Client: The target is a type II toxin-antitoxin system RelE/ParE family toxin from Sphingomonas.

Target sequence: MGASGGDQAALAGRTRPVKVRWSARATADVQRLWLFAADRDIGLAERLEDELRQRAELLAAFPNMGRRISDNGHREISLVNLQCILRYRLADDVILIIRVHHARENRETP

Starting nanobody, numbered sequentially along the chain: QVQLVESGGGLVQAGGSLRLSCAASGYTSSIAAYGWYRQAPGKERELVAGIILRRGLYYYADSVKGRFTISRDNAKNTVYLQMNSLKPEDTAVYYCAAKQGIYTYDRYWGQGTQVTVSS

A model of the two together, with the target as the first chain:
Amino acid sequence: MGASGGDQAALAGRTRPVKVRWSARATADVQRLWLFAADRDIGLAERLEDELRQRAELLAAFPNMGRRISDNGHREISLVNLQCILRYRLADDVILIIRVHHARENRETP
Amino acid sequence: QVQLVESGGGLVQAGGSLRLSCAASGYTSSIAAYGWYRQAPGKERELVAGIILRRGLYYYADSVKGRFTISRDNAKNTVYLQMNSLKPEDTAVYYCAAKQGIYTYDRYWGQGTQVTVSS
């Protein structure tokens, strides 16, 4: 789970596609969180996937929705239902998801 | 191809309410998402609330959660922003935007409506 799940709509001459991409570290973060959830309850893991997909879709629609967290262009959104934070940045036509981590982990890292 | 016209702005005392409307016309059946943005003098335009129509996914900026509500009337091709408990810092020009695709940067903008909240 990391790439966009839908067709990129390309309108001739009028649209620039937005791509949502997941860094290797973000992909590993999601895998770790998924395994932790699935070990407890497969329904939790499925909910994690659904929430991440929904938030990625919102992010594609509204790239600036996250709050700026530094001068380097990084932004964050809170996934309150999962108690997770998604960190990303904007580069040209790409939204790059850099990290997904539990909110308590975030207090120790940045 | 899509035209957006905002209305409902005005002068209101702090603590009051306003309801903004965004009427869409033209090729509206393809609209996938609407957003309400605002811009105060000297500041960048910021997203206040958004909706993805097919999924009913909503977004609200932290500064307006619990006070503002975005909603839609499909029959009239109109999106609303109900603004309650208004504060002076909500003073701005409010813009409606519409997107025909979720995974595109292109969007249509209205001309904006002024909201002024006096203390």
């Amino acid at each position: 789970m990391g790439a966009s799940g839908g067709d990129q709509a390309a309108l001739a001459g009028r649209t620039r596609p937005v791509k949502v991409r997941w860094s290797a570290r973000a992909t590993a973060d999601v895998q770790r969180l998924w395994l932790f959830a699935a070990d407890r309850d497969i329904g939790l893991a499925e909910r994690l996937e659904d929430e991440l997909r929904q938030r990625a879709e919102l992010l594609a629609a509204f790239p600036n929705m996250g709050r700026r967290i530094s001068d380097n262009g990084h932004r964050e959104i809170s996934l309150v239902n999962l108690q997770c934070i998604l960190r990303y940045r904007l580069a040209d036509d790409v939204i790059l998801i850099i990290r997904v981590h539990h909110a308590r982990e975030n207090r120790e890292t940045p | 191809q899509v035209q957006l016209v905002e209305s409902g702005g005005g002068l209101v005392q702090a603590g009051g309410s306003l309801r903004l409307s965004c009427a869409a016309s033209g090729y509206t059946s393809s609209i996938a998402a609407y957003g309400w943005y605002r811009q105060a003098p000297g500041k960048e335009r910021e997203l206040v609330a958004g909706i993805i129509l097919r999924r009913g996914l909503y977004y609200y900026a932290d500064s307006v959660k619990g006070r503002f509500t975005i909603s839609r009337d499909n029959a009239k091709n109109t999106v609303y922003l109900q603004m309650n408990s208004l504060k002076p810092e909500d003073t701005a020009v409010y813009y409606c935007a519409a997107k025909q695709g979720i995974y595109t940067y292109d969007r249509y903008w209205g001309q904006g409506t002024q909201v002024t909240v006096s203390s």

Consultant: All structures, and all verdicts on whether binding rises, falls or holds, are computed rather than measured.

Client: The first design makes I102H and T104I in CDR3. Binder I102 rests against the target's helical E57, A60 and A61, and T104 against its loop residue T15. Does the variant gain or lose affinity?

Consultant: It loses a great deal of predicted affinity, and no reliable pose emerges. Polar histidine may suit the alanine patch poorly, but either substitution could be responsible.

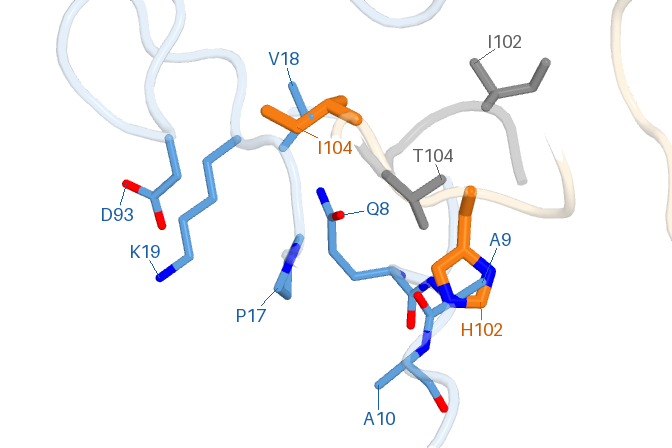
I102H and T104I laid onto the earlier pose near target A9, P17 and V18, with old side chains gray, new ones orange and target residues blue. Only one of the repeated predictions is pictured each time, with dashes for its possible hydrogen bonds; some don't hold up in repeat predictions, and the text doesn't count them.

Client: Binder R55 in CDR2 forms a salt bridge with target E57, while Y105 in CDR3 lies against target R16 and V18, pairing backbones with R16. Will the target be bound less tightly after R55S and Y105R?

Consultant: No, more tightly in the prediction, so this becomes the working design. S55 only grazes E57, and binder T104 leaves target T15. However, R105 keeps the backbone pairing, hydrogen-bonds to the target's D92 backbone and forms a salt bridge with its D93. Reaching that acidic stretch plausibly helps. Binder R107 also gains a bond to target A61.

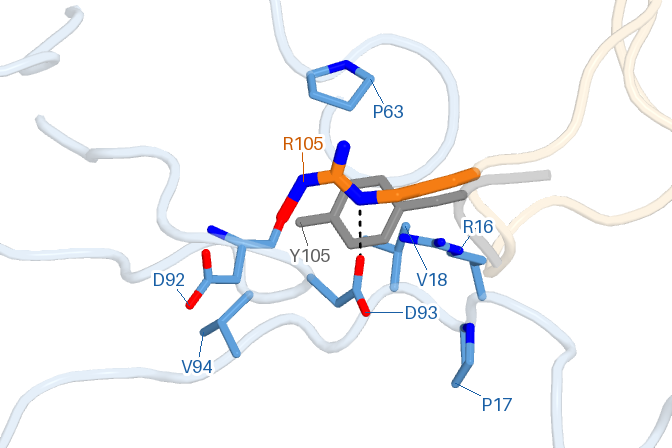
Y105R beside target R16, V18, D92 and D93.

Client: Binder Y59 in CDR2 contacts target M65 and hydrogen-bonds to its backbone. Y103 in CDR3 pairs backbones with target V18 and touches A60. With Y59L and Y103F, is binding tightened or loosened?

Consultant: Greatly loosened, by the look of the model, with no dependable pose. Leucine cannot supply tyrosine's side-chain hydrogen bond, a possible cause, though both positions lose a hydroxyl.

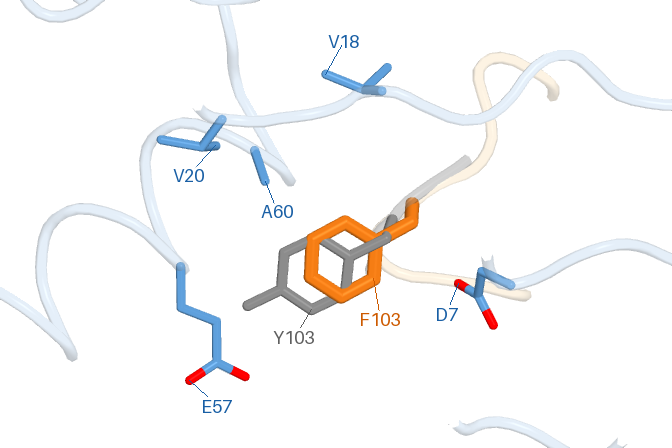
Y103F near target V18, V20, E57 and A60.

Client: Binder L57 in CDR2 sits against the target helix at Q54, E57 and L58. Does L57N, with Y103Q at the contact with target V18 and A60, make a better or worse binder?

Consultant: A far worse binder, as predicted. N57 hydrogen-bonds to target E57 and the Q54 backbone, but Q103 merely brushes target R16 and V18. The new polar contacts apparently cannot make up for the lost backbone pairing and hydrophobic surface.

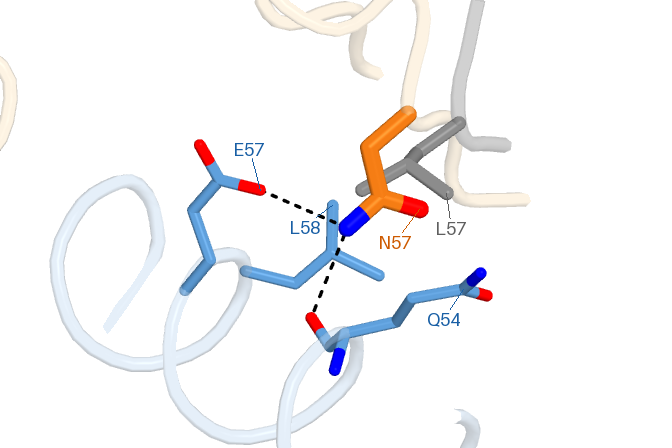
L57N against target Q54, E57 and L58.

Client: Binder R107 in CDR3 hydrogen-bonds to the target's A61 backbone. Is R107E predicted to improve on the working design?

Consultant: Yes, an improvement, and it is carried forward. E107 has no lasting target contact, but binder K99 gains bonds to the backbone of target A60 and A61, and binder D106 to that of T15. The benefit seems indirect: reversing the charge may settle CDR3 against this arginine-rich site.

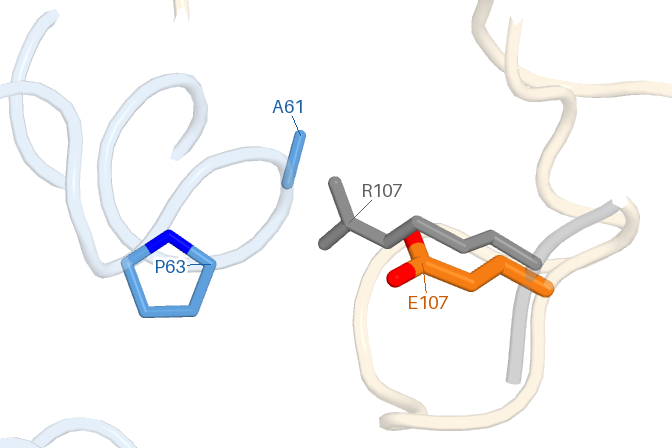
R107E near target A61 and P63.

Client: Binder D106 touches target T15 and bonds to the backbone of T15 and R16. Does D106N gain or lose affinity?

Consultant: Neither; predicted affinity is about the same, and the working design keeps D106. N106 still touches T15 and bonds to the target backbone at R14 and R16, suggesting that hydrogen bonding matters more than charge here.

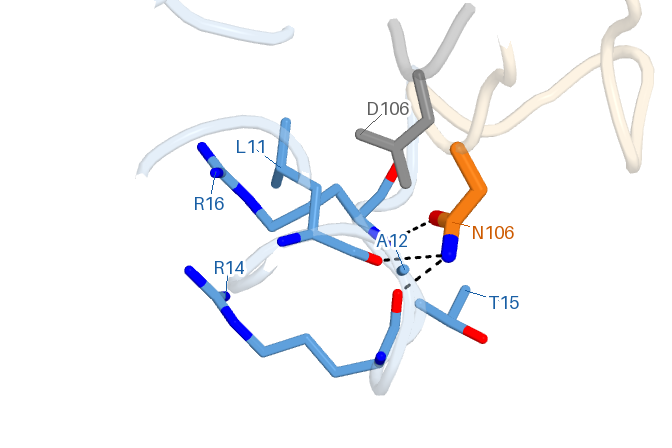
D106N beside target R14, T15 and R16.

Client: Binder R105 pairs backbones with target R16, close to its like charge, and also contacts V18, D93 and the D92 backbone. Will the target be bound less tightly after R105Y?

Consultant: Yes, much less tightly in the model. Y105 lies against R16 and V18 without the backbone pairing or the D92 bond, and the salt bridge from binder framework E44 to target R68 disappears. Arginine may help hold the whole nanobody in position.

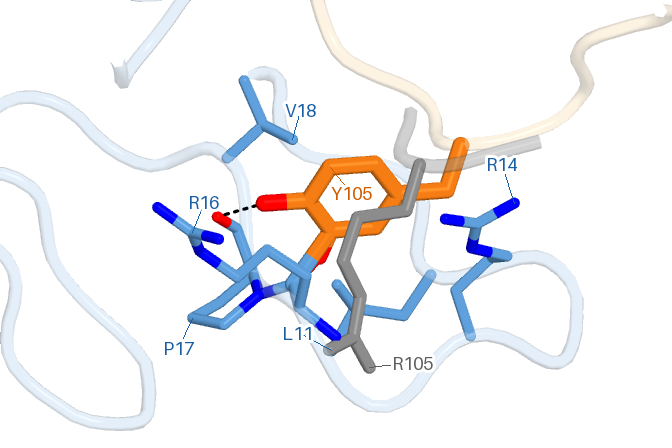
R105Y near target R16, P17 and V18, with the old binder laid onto the new pose.

Client: Binder A33 in CDR1 just brushes target F62, and G101 in CDR3 has no consistent contact. With A33S and G101N, is binding tightened or loosened?

Consultant: Tightened, according to the prediction, and both join the working design. S33 only skims target A61 and F62, and N101 makes no lasting contact. Binder S55 and I102 gain contacts with target E57, while a few others fade. The contacts do not clearly explain the gain.

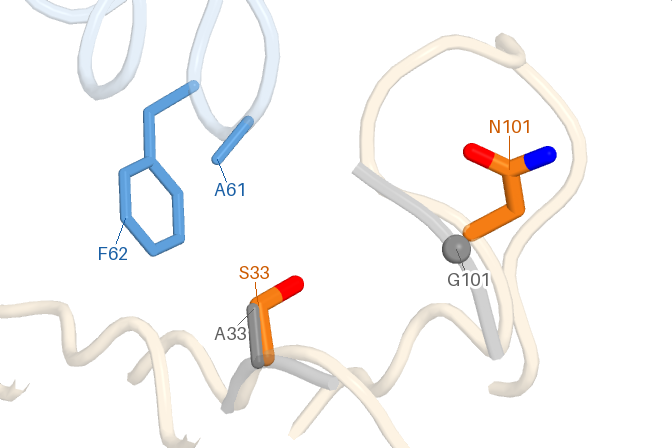
A33S and G101N with target A61 and F62.

Client: Binder T104 and R105 now both bond to the target's R16 backbone, and R105 to that of D92. Do T104S and R105F make a better or worse binder?

Consultant: A much worse one, computationally. S104 touches the target loop only lightly. F105 keeps the backbone pairing and spreads over target R16, V18, P63 and D93, but its ring cannot hydrogen-bond to D92. Lost polar contacts probably outweigh the added packing.

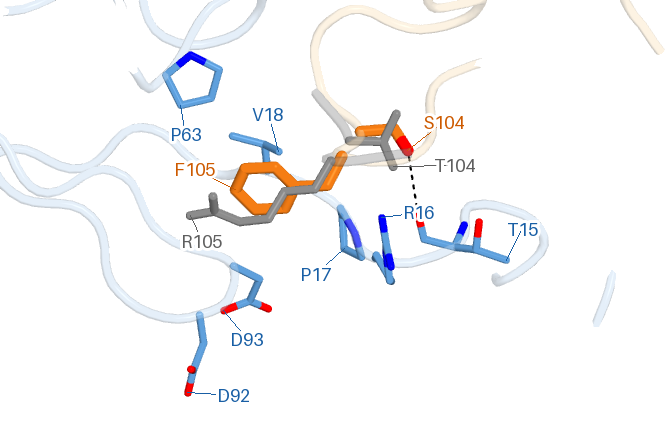
T104S and R105F among target R16, V18, P63 and D93.

Client: Binder G50 in CDR2 is just within reach of target F62. Is G50V predicted to be an improvement?

Consultant: No, a large step backward, leaving no trustworthy pose. There may be no room for a branched side chain beside F62, or the binder may need glycine's backbone freedom.

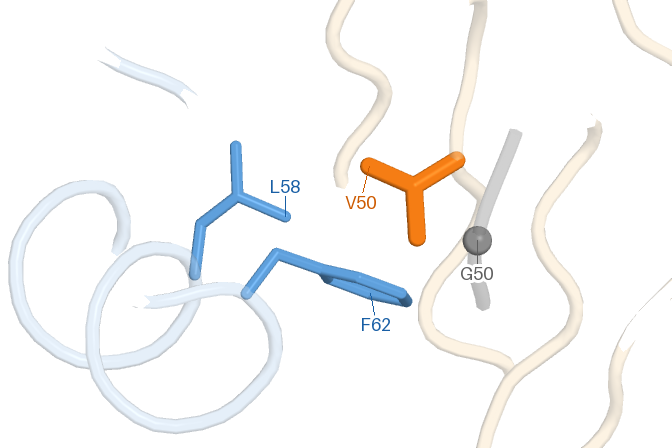
G50V near target L58 and F62.

Client: Binder L57 covers target Q54, E57 and L58, and Y103 meets target V18 and A60. Do L57I and Y103F gain or lose affinity?

Consultant: They lose predicted affinity heavily. Both new residues keep those contacts, though binder D106 loses its bond to the target's R16 backbone. That hardly explains so large a drop.

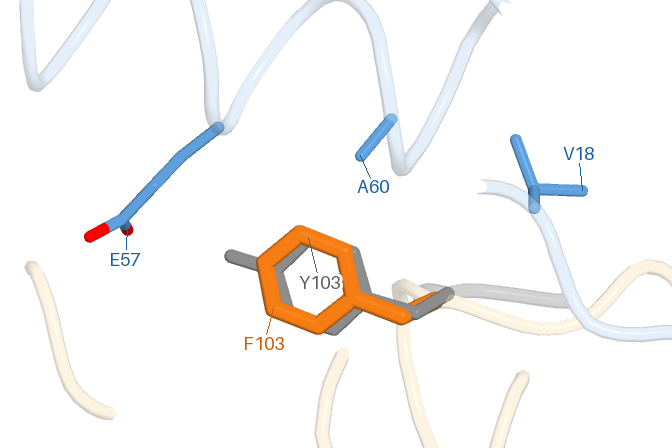
Y103F beside target V18, E57 and A60.

Client: At those same contacts with the target helix and V18, will binding be less tight after L57H and Y103V?

Consultant: Yes, far less tight in the prediction, with no convincing pose. Histidine adds polarity and valine removes a broad ring, so either could spoil the fit against the helix.

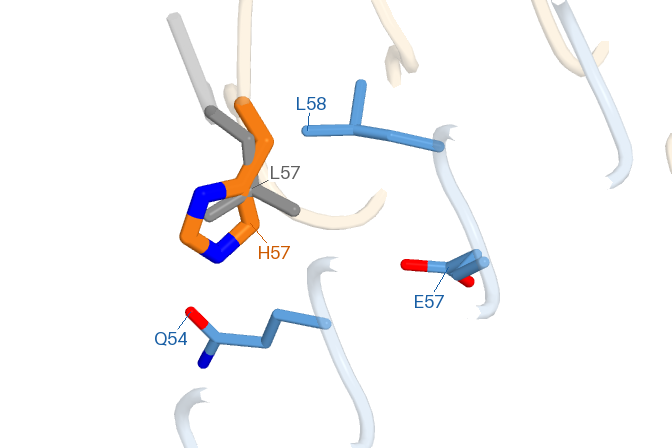
L57H near target Q54, E57 and L58.

Client: Binder I52 in CDR2 nestles against target E57, L58 and A61, while T104 bonds to the target's R16 backbone. With I52L and T104I, is binding tightened or loosened?

Consultant: Sharply loosened, as modelled. L52 trades target A61 for F62, and I104 touches target T15 without the R16 bond. Binder S55, K99 and D106 lose hydrogen bonds too, so the altered shapes may shift both loops.

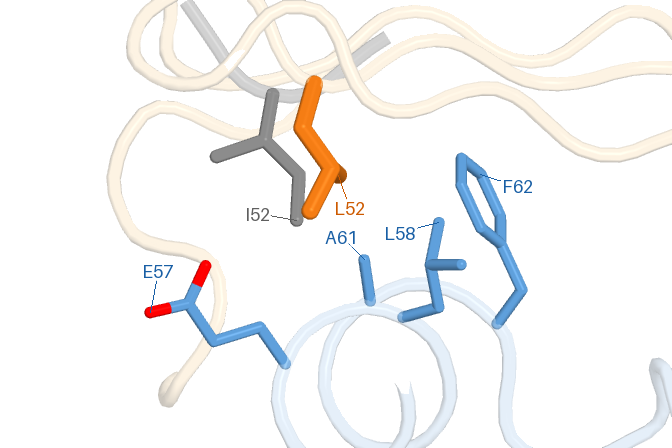
I52L against target E57, L58, A61 and F62.

Client: Binder K99 in CDR3 bonds to the backbone of target A60 and A61. Does K99R make a better or worse binder?

Consultant: A far worse binder is predicted. R99 keeps those bonds and leans on A61, but binder T104 loses its bond to target R16, and R105 its pairing and packing there. The bulkier arginine seems to displace the rest of CDR3.

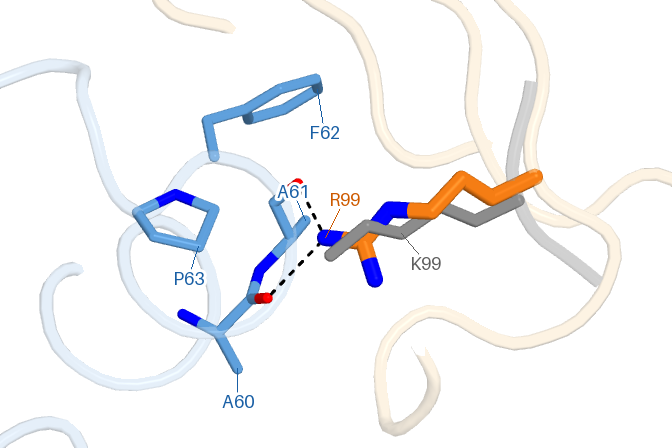
K99R beside target A60, A61, F62 and P63.

Client: Binder Y34 in CDR1 grazes target F62, and T104 holds the target's R16 backbone. Are Y34W and T104A predicted to be an improvement?

Consultant: No, a step backward. W34 still only grazes F62, and A104 scarcely reaches target V18. Binder R105 and D106 also lose bonds to R16. Threonine's hydroxyl may organize this stretch, although tryptophan could contribute to the loss.

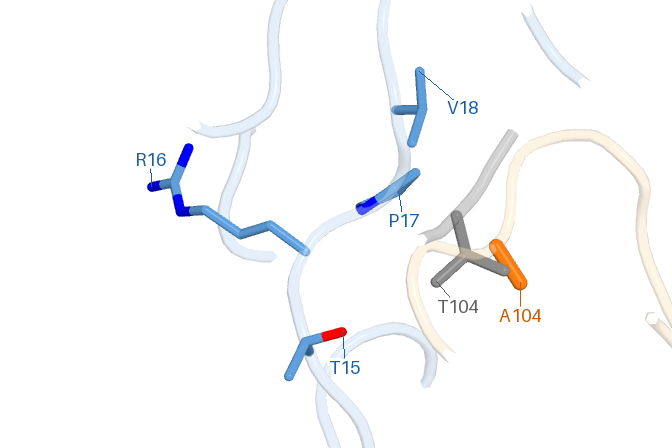
T104A near target T15, R16, P17 and V18.

Client: Binder S55 hydrogen-bonds to target E57, and R105 to target R16 and D92. Does reverting both, with S55R and R105Y, gain or lose affinity?

Consultant: It loses predicted affinity. R55 restores the E57 salt bridge, and Y105 keeps the backbone pairing and packs broadly. But the D92 bond goes, as do binder D106's bonds to R16 and binder L57's contact with target L58. The restored bridge apparently cannot compensate.

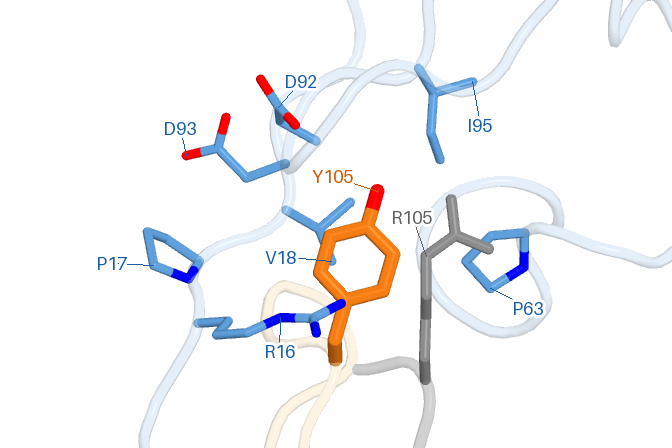
R105Y among target R16, P17, P63, D92 and D93.

Client: Binder Y34 lightly touches target F62, and L57 spans target Q54, E57 and L58. Will the target be bound less tightly after Y34D and L57V?

Consultant: Yes, less tightly by computation. D34 stays marginal, and the shorter V57 misses E57. Binder Y59 and K99 lose bonds to target M65 and A61, despite added packing. Poorer helix coverage or a disturbed binder fold could be responsible.

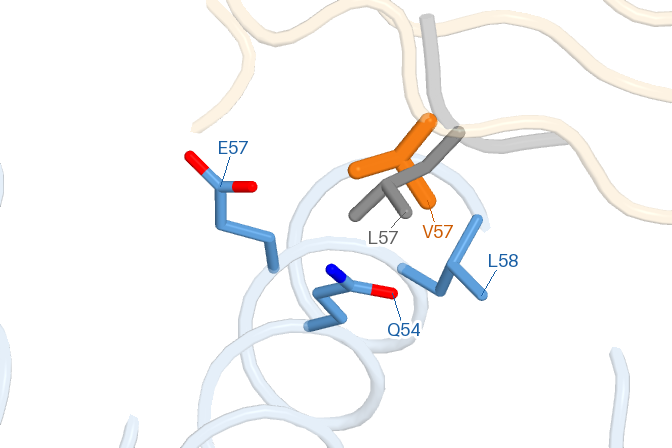
L57V against target Q54, E57 and L58.

Client: With R105Y alone in the present working design, replacing the arginine that bonds to target R16 and D92, is binding tightened or loosened?

Consultant: Loosened, by the look of the prediction. Y105 keeps the backbone pairing and contacts target R16, P17, V18, P63 and D93, but lacks the D92 bond. With contacts elsewhere unchanged, arginine's charge and hydrogen bonding appear more valuable than aromatic packing.

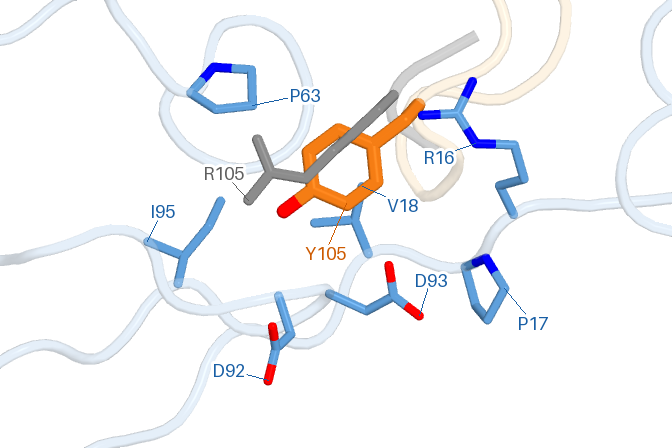
R105Y beside target R16, V18, D92 and D93.

Client: Binder Y103 meets target V18 and A60. Binder D106 touches target T15 and holds R16 through a hydrogen bond and a salt bridge. Are Y103F and D106W predicted to be an improvement?

Consultant: No, a major step backward, without a credible pose. Bulky tryptophan probably cannot replace a small polar residue against that loop, though the missing tyrosine hydroxyl may also matter.

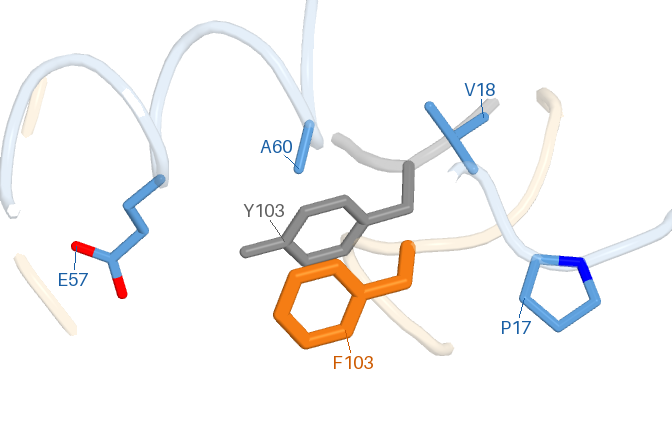
Y103F near target P17, V18, E57 and A60.

Client: Which design is best overall?

Consultant: The one carrying A33S, R55S, G101N, Y105R and R107E. Its modelled interface is confident, and it is predicted to bind far better than the start.

Final sequence: QVQLVESGGGLVQAGGSLRLSCAASGYTSSIASYGWYRQAPGKERELVAGIILRSGLYYYADSVKGRFTISRDNAKNTVYLQMNSLKPEDTAVYYCAAKQNIYTRDEYWGQGTQVTVSS

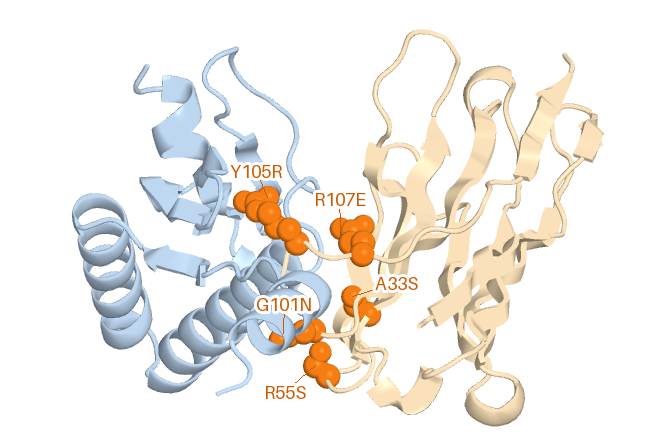
The whole final complex, with the target pale blue, the binder pale orange and side chains that differ from the start as orange spheres.

Client: What does this target want from a binder?

Consultant: The predictions favor hydrophobic cover for the target helix from Q54 to A61, supplied by binder I52, L57, I102 and Y103, with K99 bonding to the helix's backbone. Alongside, binder L47 covers target F62 and M65, binder Y59 holds M65, and binder E44 pairs with target R68.

Along the target's T15 to V18 loop, they favor backbone pairing through binder positions 103 and 105, threonine at 104, and aspartate or asparagine at 106. Arginine at 105, reaching toward target D92, is the best-supported preference, and glutamate is preferred to arginine at 107.

They disfavor added bulk at binder G50 and K99, and aromatic rings at 105. Substitutions at 34, 52, 57, 59, 102, 103 and 104 also fare poorly, though only as parts of pairs, so individual blame is uncertain. Even a conservative substitution can keep its own contacts while disturbing those of its neighbors.